Researcher: The target is the XisI protein from Cyanophyceae: MDRLDQQREAIHSVLQAHLQIAERNRDRTPIETFALTNAATDDYFLLATDYKAGQRVYGVLVHLRLHDGKIVVEQNNVEDFIEDLIDLGVPEDELVTGSEPGDRAPRQISV

The starting design is a 63-residue minibinder: QSEEEEIEEMLKIFKDILKELGEKASKRLRRLAKKARKEAKKNRIFFFVTMDYLLDESRKLRQ

Folding the sequences together gives this model.
Amino acid sequence: MDRLDQQREAIHSVLQAHLQIAERNRDRTPIETFALTNAATDDYFLLATDYKAGQRVYGVLVHLRLHDGKIVVEQNNVEDFIEDLIDLGVPEDELVTGSEPGDRAPRQISV
Amino acid sequence: QSEEEEIEEMLKIFKDILKELGEKASKRLRRLAKKARKEAKKNRIFFFVTMDYLLDESRKLRQ
């Protein structure tokens, strides 16, 4: 299994663990949590949704992207998500932030 | 109105959980509680997400 497949496997495992947390508490909170993944672009999302003032609203909890051998953290509002990746064996030097616009070429999703 | 009542009710629940646990409350649980209090004023979705993690952690500590 190559490095990239190992990264994908770790991301899927941590996504599943966090979805299970949300599932265990779904009767106690009004929000729903789910994952959206796109293997073609290597974009991985943990999302939450709520119904507010007659409208469905969404929040991005986590957005990870694979680029040039790195896991690019575009968004992280879940404190333990990155620690969980490291605990599964993702080296810390493979984790980078996506806050610098010139650090990589972003992928755009056509709609 | 009911959105603010939901948040206040949940804040009361986690305050009761922290009181029940006392010294058994983990560092992680205390961080989640602090984050939840912050988010209650700013972001309803992130508040309830944080509450999912807080409730899950508290369940583990009660066992």

Where do they meet?

Modeller: Binder helix 3 lies across the target's helix at H18 to N25, its loop at R28 to I31, and strands carrying D50 and V57 to L61. Binder helix 2 reaches target N77, E79 and D80. All structures and binding effects here are computed predictions, not laboratory measurements. Each mutant is built on the best binder so far, the incumbent, and compared with it.

Researcher: Binder E6 grazes target P30, and binder I45 rests on target D50 and V57 to G59. Would E6S with I45W count as affinity maturation?

Modeller: No, predicted affinity erodes sharply. The serine has no lasting contact, while the tryptophan keeps the isoleucine's partners and adds target I31 and A48. Touching more need not mean fitting better, and the ring may be too bulky.

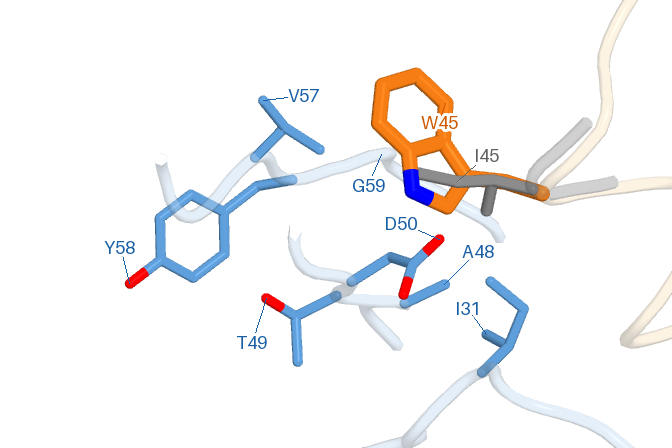
I45W, with the old side chain gray, the new one orange, and target residues including I31, D50 and Y58 blue. In every panel, a dashed line is a polar contact in that particular model; some don't hold up in repeat predictions, and the text doesn't count them.

Researcher: Binder D56 touches target I21 and forms a salt bridge with target R24. Is D56N, together with I45P at that strand contact, a gain, loss or wash?

Modeller: A large predicted loss, with no reliable bound arrangement. Proline may distort helix 3, and asparagine lacks the charge for a salt bridge, so either could be responsible.

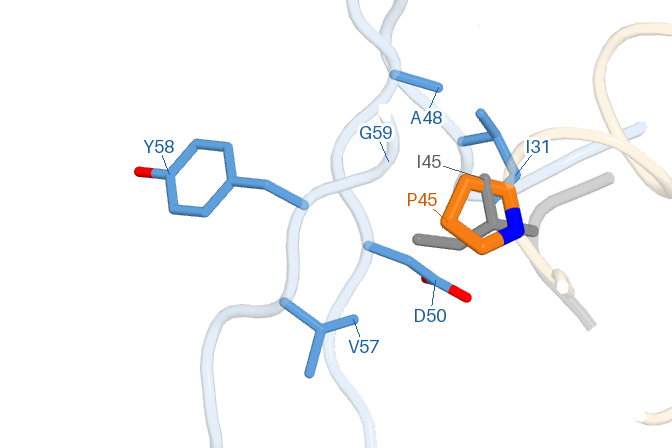
I45P beside target D50, V57, Y58 and G59.

Researcher: Binder D52 hydrogen-bonds to target N25 and T29, while binder E6 is peripheral and E39 has no regular partner. Do E6Q, E39L and D52M give better affinity than the incumbent has?

Modeller: Yes, better predicted affinity, and all three carry forward. The methionine settles against target I21 and A22, while the other two make no stable contact. Binder V49 also gains target I31, and binder D56 hydrogen-bonds to target N25. A nonpolar chain plausibly suits this patch better than a carboxylate, though D52M is not tested alone.

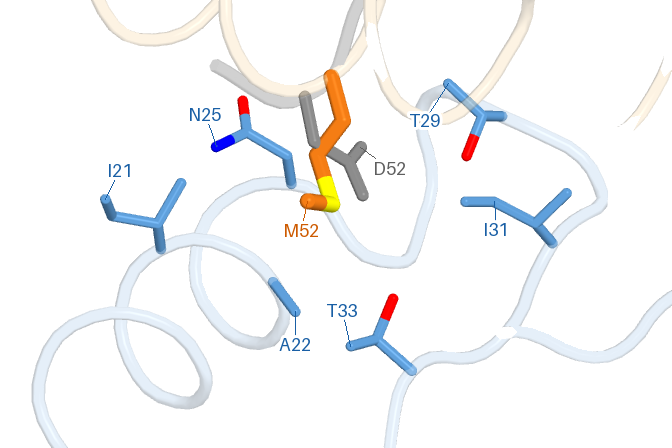
D52M among target I21, A22, N25 and T29.

Researcher: Binder F48 covers target T29, P30 and I31, binder L55 leans on target R28, and binder E3 brushes target K52. Is binding gained or reduced with E3S, F48D and L55I?

Modeller: Reduced, in the prediction. The serine has no settled partner, and the isoleucine keeps target R28. The aspartate pairs with target K52 but retains only I31 of the loop and sits near negatively charged target D50, which loses its salt bridge to binder R44. Lost loop coverage and repulsion may outweigh the new pairing.

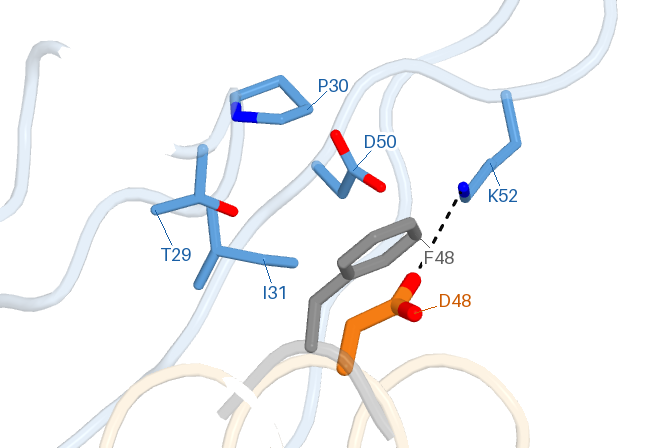
F48D with target T29, P30, I31, D50 and K52.

Researcher: Binder R44 pairs with target D50, binder F46 contacts target G59 to L61 and N77, and binder M52 meets target I21 and A22. Do R44M, F46Q and M52L favour or disfavour binding?

Modeller: They strongly disfavour predicted binding. The leucine keeps the methionine's partners and adds target N25 and T29, but binder M44 loses hold and Q46 retains only target N77. Losing both a salt bridge and aromatic packing is the likely cost.

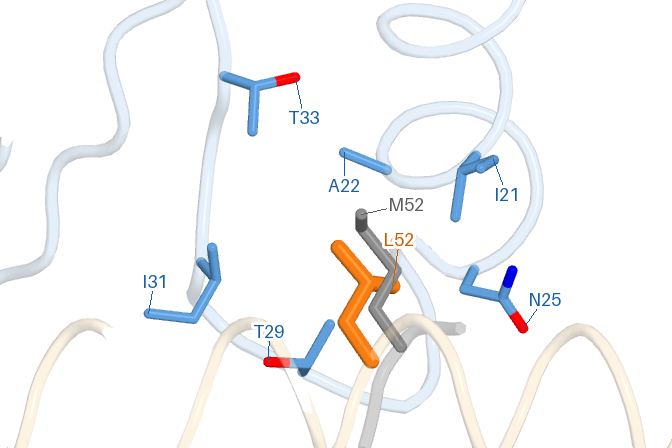
M52L beside target I21, A22, N25 and T29.

Researcher: Binder Y53 hydrogen-bonds to target H18 and touches target I21 and V78. Would ordering Y53H, with F48W and L55N at the loop contacts, give me a better binder?

Modeller: No, it is expected to be worse. The tryptophan keeps the loop contacts, but the histidine loses target V78 and the hydrogen bond. The asparagine trades target R28 for a hydrogen bond to target N25, and binder R44 loses its salt bridge. Histidine's shorter reach may contribute.

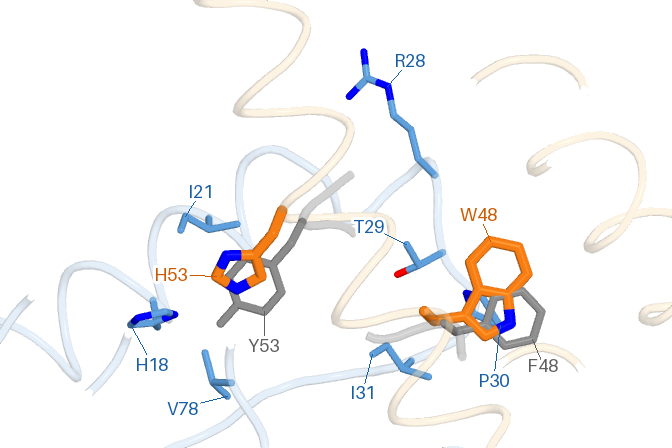
Y53H and F48W with target H18, I21, T29 to I31 and V78.

Researcher: Binder T50 and S58 have no persistent target contacts. Would T50H with S58A mature affinity?

Modeller: No, modelled affinity erodes. The alanine stays uninvolved. The histidine hydrogen-bonds to the backbone of target N77, while binder K35 loses its own bond there. The new bond may simply displace an existing one.

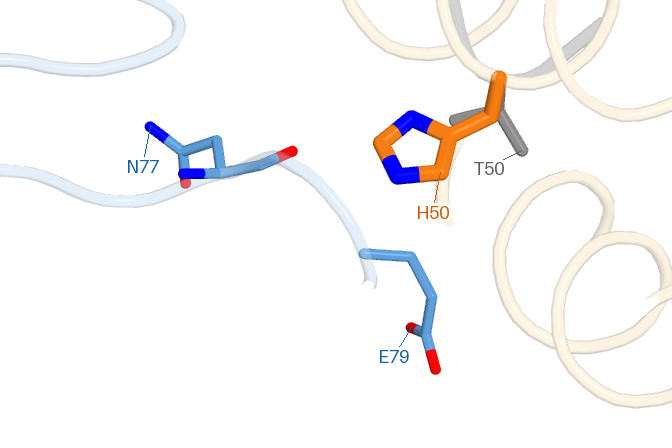
T50H near target N77 and E79.

Researcher: The binder's own R28 forms a salt bridge with target D80. Combine R28Y with I45Y at the strands and M52T at the target helix: gain, loss or wash?

Modeller: A heavy computed loss. Binder Y28 hydrogen-bonds to target D80 without the charge pairing, and binder T52 touches target I21 and N25 but not A22. Binder Y45 spreads further, hydrogen-bonding to target D50 and the V57 backbone. As with tryptophan, a large ring may fit poorly there, but any of the three could hurt.

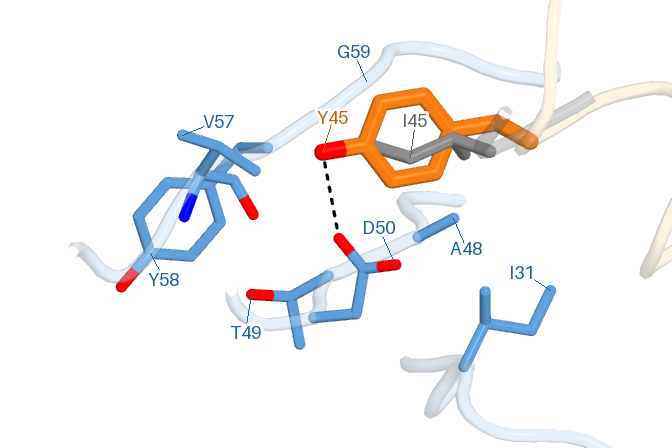
I45Y among target I31, A48, D50 and V57 to G59.

Researcher: Binder V49 sits against target I31 and L61. Does V49L, with M52E at the helix contact and L55Y beside target R28, give better affinity than the incumbent has?

Modeller: No, poorer predicted affinity. The leucine keeps only target L61, and the tyrosine still meets target R28. The glutamate leaves target I21 and A22 for N25, T29 and I31, hydrogen-bonding to T29. That resembles the original aspartate and suggests the nonpolar contact is worth more.

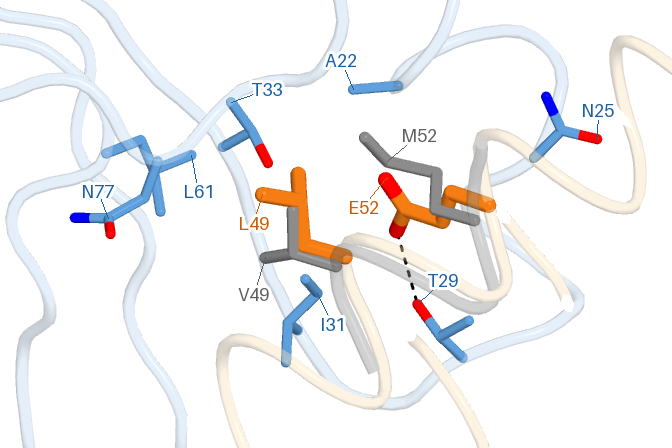
M52E and V49L with target A22, N25, T29, I31 and L61.

Researcher: Binder K35 bonds to the backbone of target N77, and binder Y53 spans target H18, I21 and V78. Is binding gained or reduced with K35R and Y53R?

Modeller: Greatly reduced, as modelled. Binder R35 only skims target N77 and E79. Binder R53 forms a salt bridge with target D80 but gives up target V78 and the H18 hydrogen bond. Although binder R28 and R31 also pair with target E83, the extra salt bridges apparently cannot replace the lost packing and hydrogen bonds.

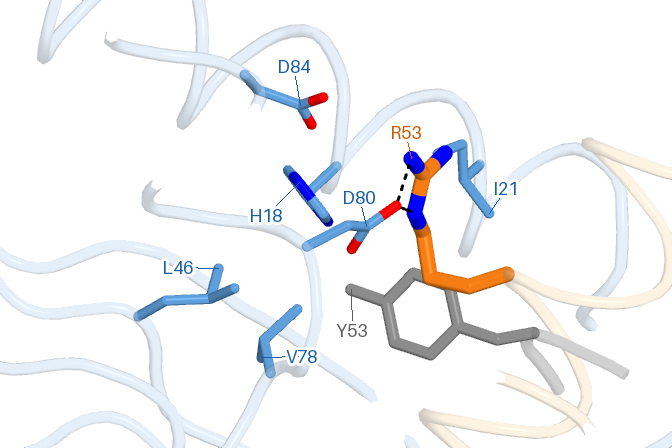
Y53R with target H18, I21, V78 and D80.

Researcher: Binder K35 and F46 both reach target N77, and the ring also covers target G59 to L61. Does K35A with F46S favour or disfavour binding?

Modeller: It is predicted to disfavour binding severely, and no dependable placement emerges. Both replacements are probably too short to maintain those contacts, and their effects cannot be separated.

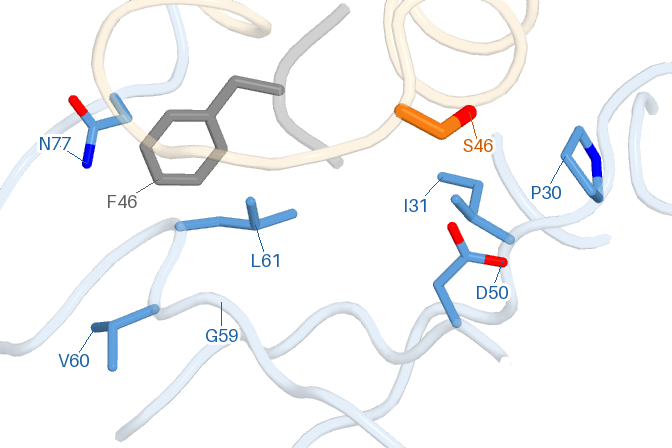
F46S laid onto the earlier design's pose, near target G59, V60, L61 and N77.

Researcher: Would ordering R28Y with F48V, changing the partners of target D80 and the T29 to I31 loop, get me a better binder?

Modeller: No, a much worse one by prediction. The tyrosine lies against target E79 and D80 with no salt bridge, and the valine reaches only target I31. Valine seems too small to cover the loop, and the missing charge may add to the cost.

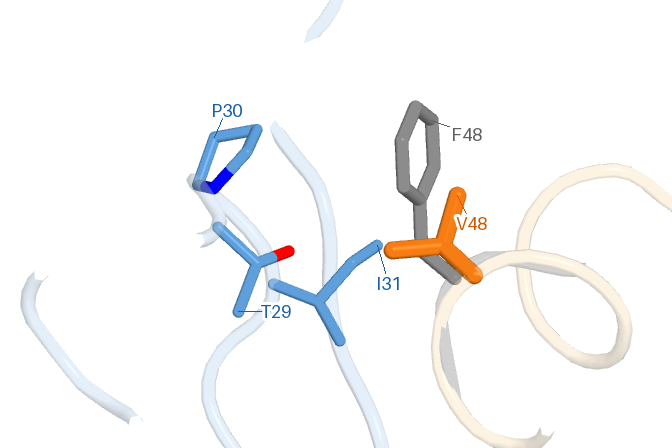
F48V against target T29, P30 and I31.

Researcher: Binder E3 is at the edge near target K52, with binder I45 on the strands and M52 on the target helix. Would E3Y, I45K and M52F be affinity-maturing?

Modeller: No, computed affinity falls steeply, and the complex is too uncertain to assign contacts. Burying lysine's charge could be costly, as could exchanging flexible methionine for a rigid ring.

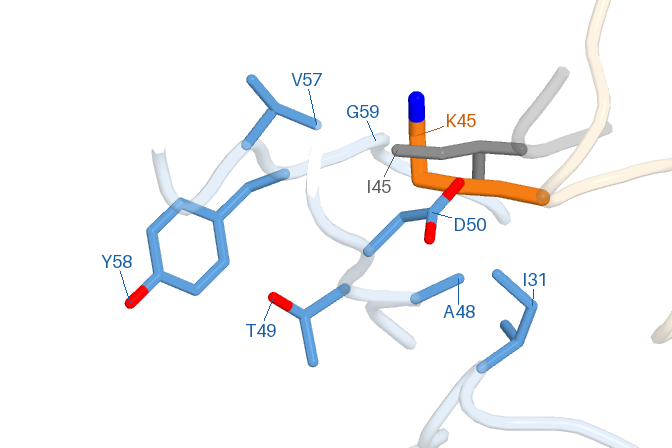
I45K beside target D50, V57, Y58 and G59.

Researcher: Binder L32 just reaches target E79, while binder F48 and V49 together cover target T29 to I31 and L61. Quick check on L32F, F48I and V49L: gain, loss or wash?

Modeller: A large predicted loss, without a trustworthy binding geometry, so contacts cannot explain it. All three remain hydrophobic, which suggests that shape matters too.

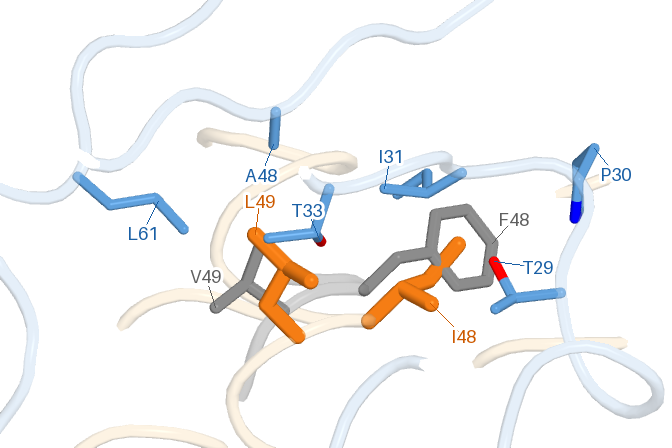
V49L and F48I with target T29, P30, I31 and L61.

Researcher: Take E3L at the glancing contact with target K52, and R28Q at the salt bridge to target D80. Does this mutant beat the incumbent's affinity?

Modeller: No, its predicted affinity is far poorer. The leucine still only brushes target K52, while the glutamine hydrogen-bonds to target D80. Losing the charge pair is the likelier cause, although every mutant that changes binder E3 also fares badly.

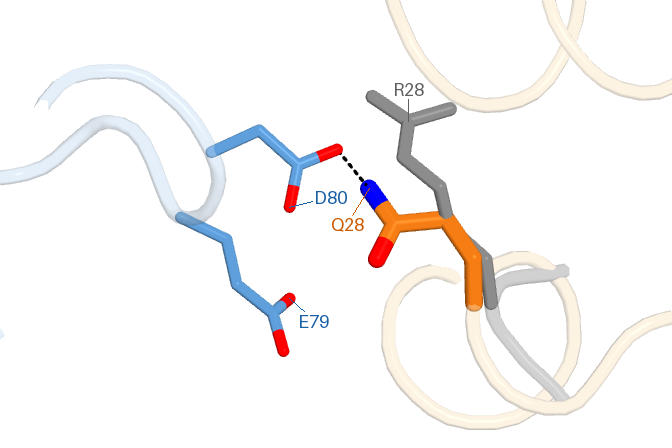
R28Q beside target E79 and D80.

Researcher: Binder F14 has no consistent target contact. Binder R59 hydrogen-bonds to target N25 and lies near target R24 and R28. Is binding gained or reduced with F14I and R59E?

Modeller: Gained, in the prediction, and both mutations are kept. The isoleucine stays out of the interface, while the glutamate forms a salt bridge with target R28. Turning repulsion into attraction probably explains the gain, though F14I could contribute indirectly.

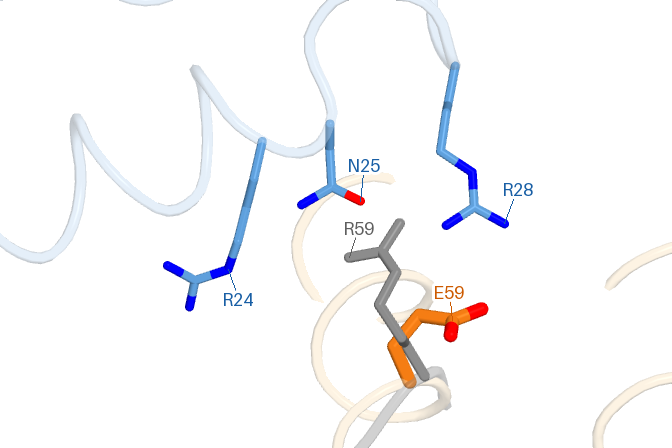
R59E with target R24, N25 and R28.

Researcher: Which design is best overall?

Modeller: The one carrying E6Q, F14I, E39L, D52M and R59E: QSEEEQIEEMLKIIKDILKELGEKASKRLRRLAKKARKLAKKNRIFFFVTMMYLLDESEKLRQ

It is predicted to bind far better than the starting design, and its interface is modelled with confidence.

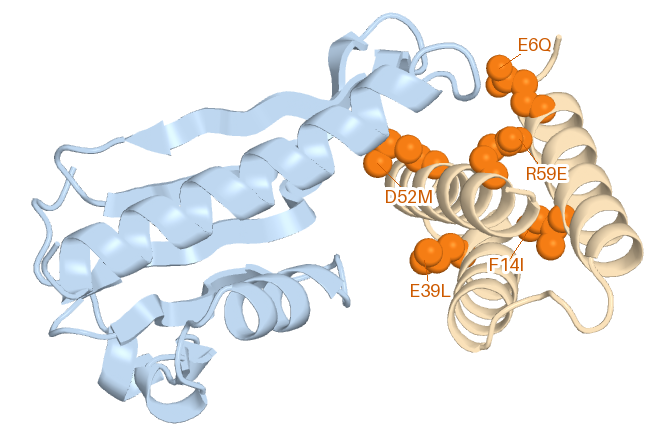
The final complex, with the target pale blue, the binder pale orange, and side chains that differ from the start as orange spheres.

Researcher: What does this target want from a binder?

Modeller: The predictions favour a closely fitted hydrophobic face on helix 3. That means compact I45 and aromatic F46 on the target strands, F48 across the target loop, and small V49 against target I31 and L61. Flexible, nonpolar M52 suits target I21 and A22, while binder Y53 offers both a ring and a hydrogen bond to target H18.

Around that face, they favour complementary charges. Binder R28 and R31 face acidic target E79 and D80, binder R44 faces target D50, and binder D56 and E59 meet target R24 and R28. Binder K35 adds a hydrogen bond to the backbone of target N77.

They argue against large rings, proline or lysine at binder position 45, shrinking the aromatics at 46 and 48, replacing Y53, placing an acid at 52, or neutralising binder R28. Because the mutations come in groups, each of these preferences remains an inference.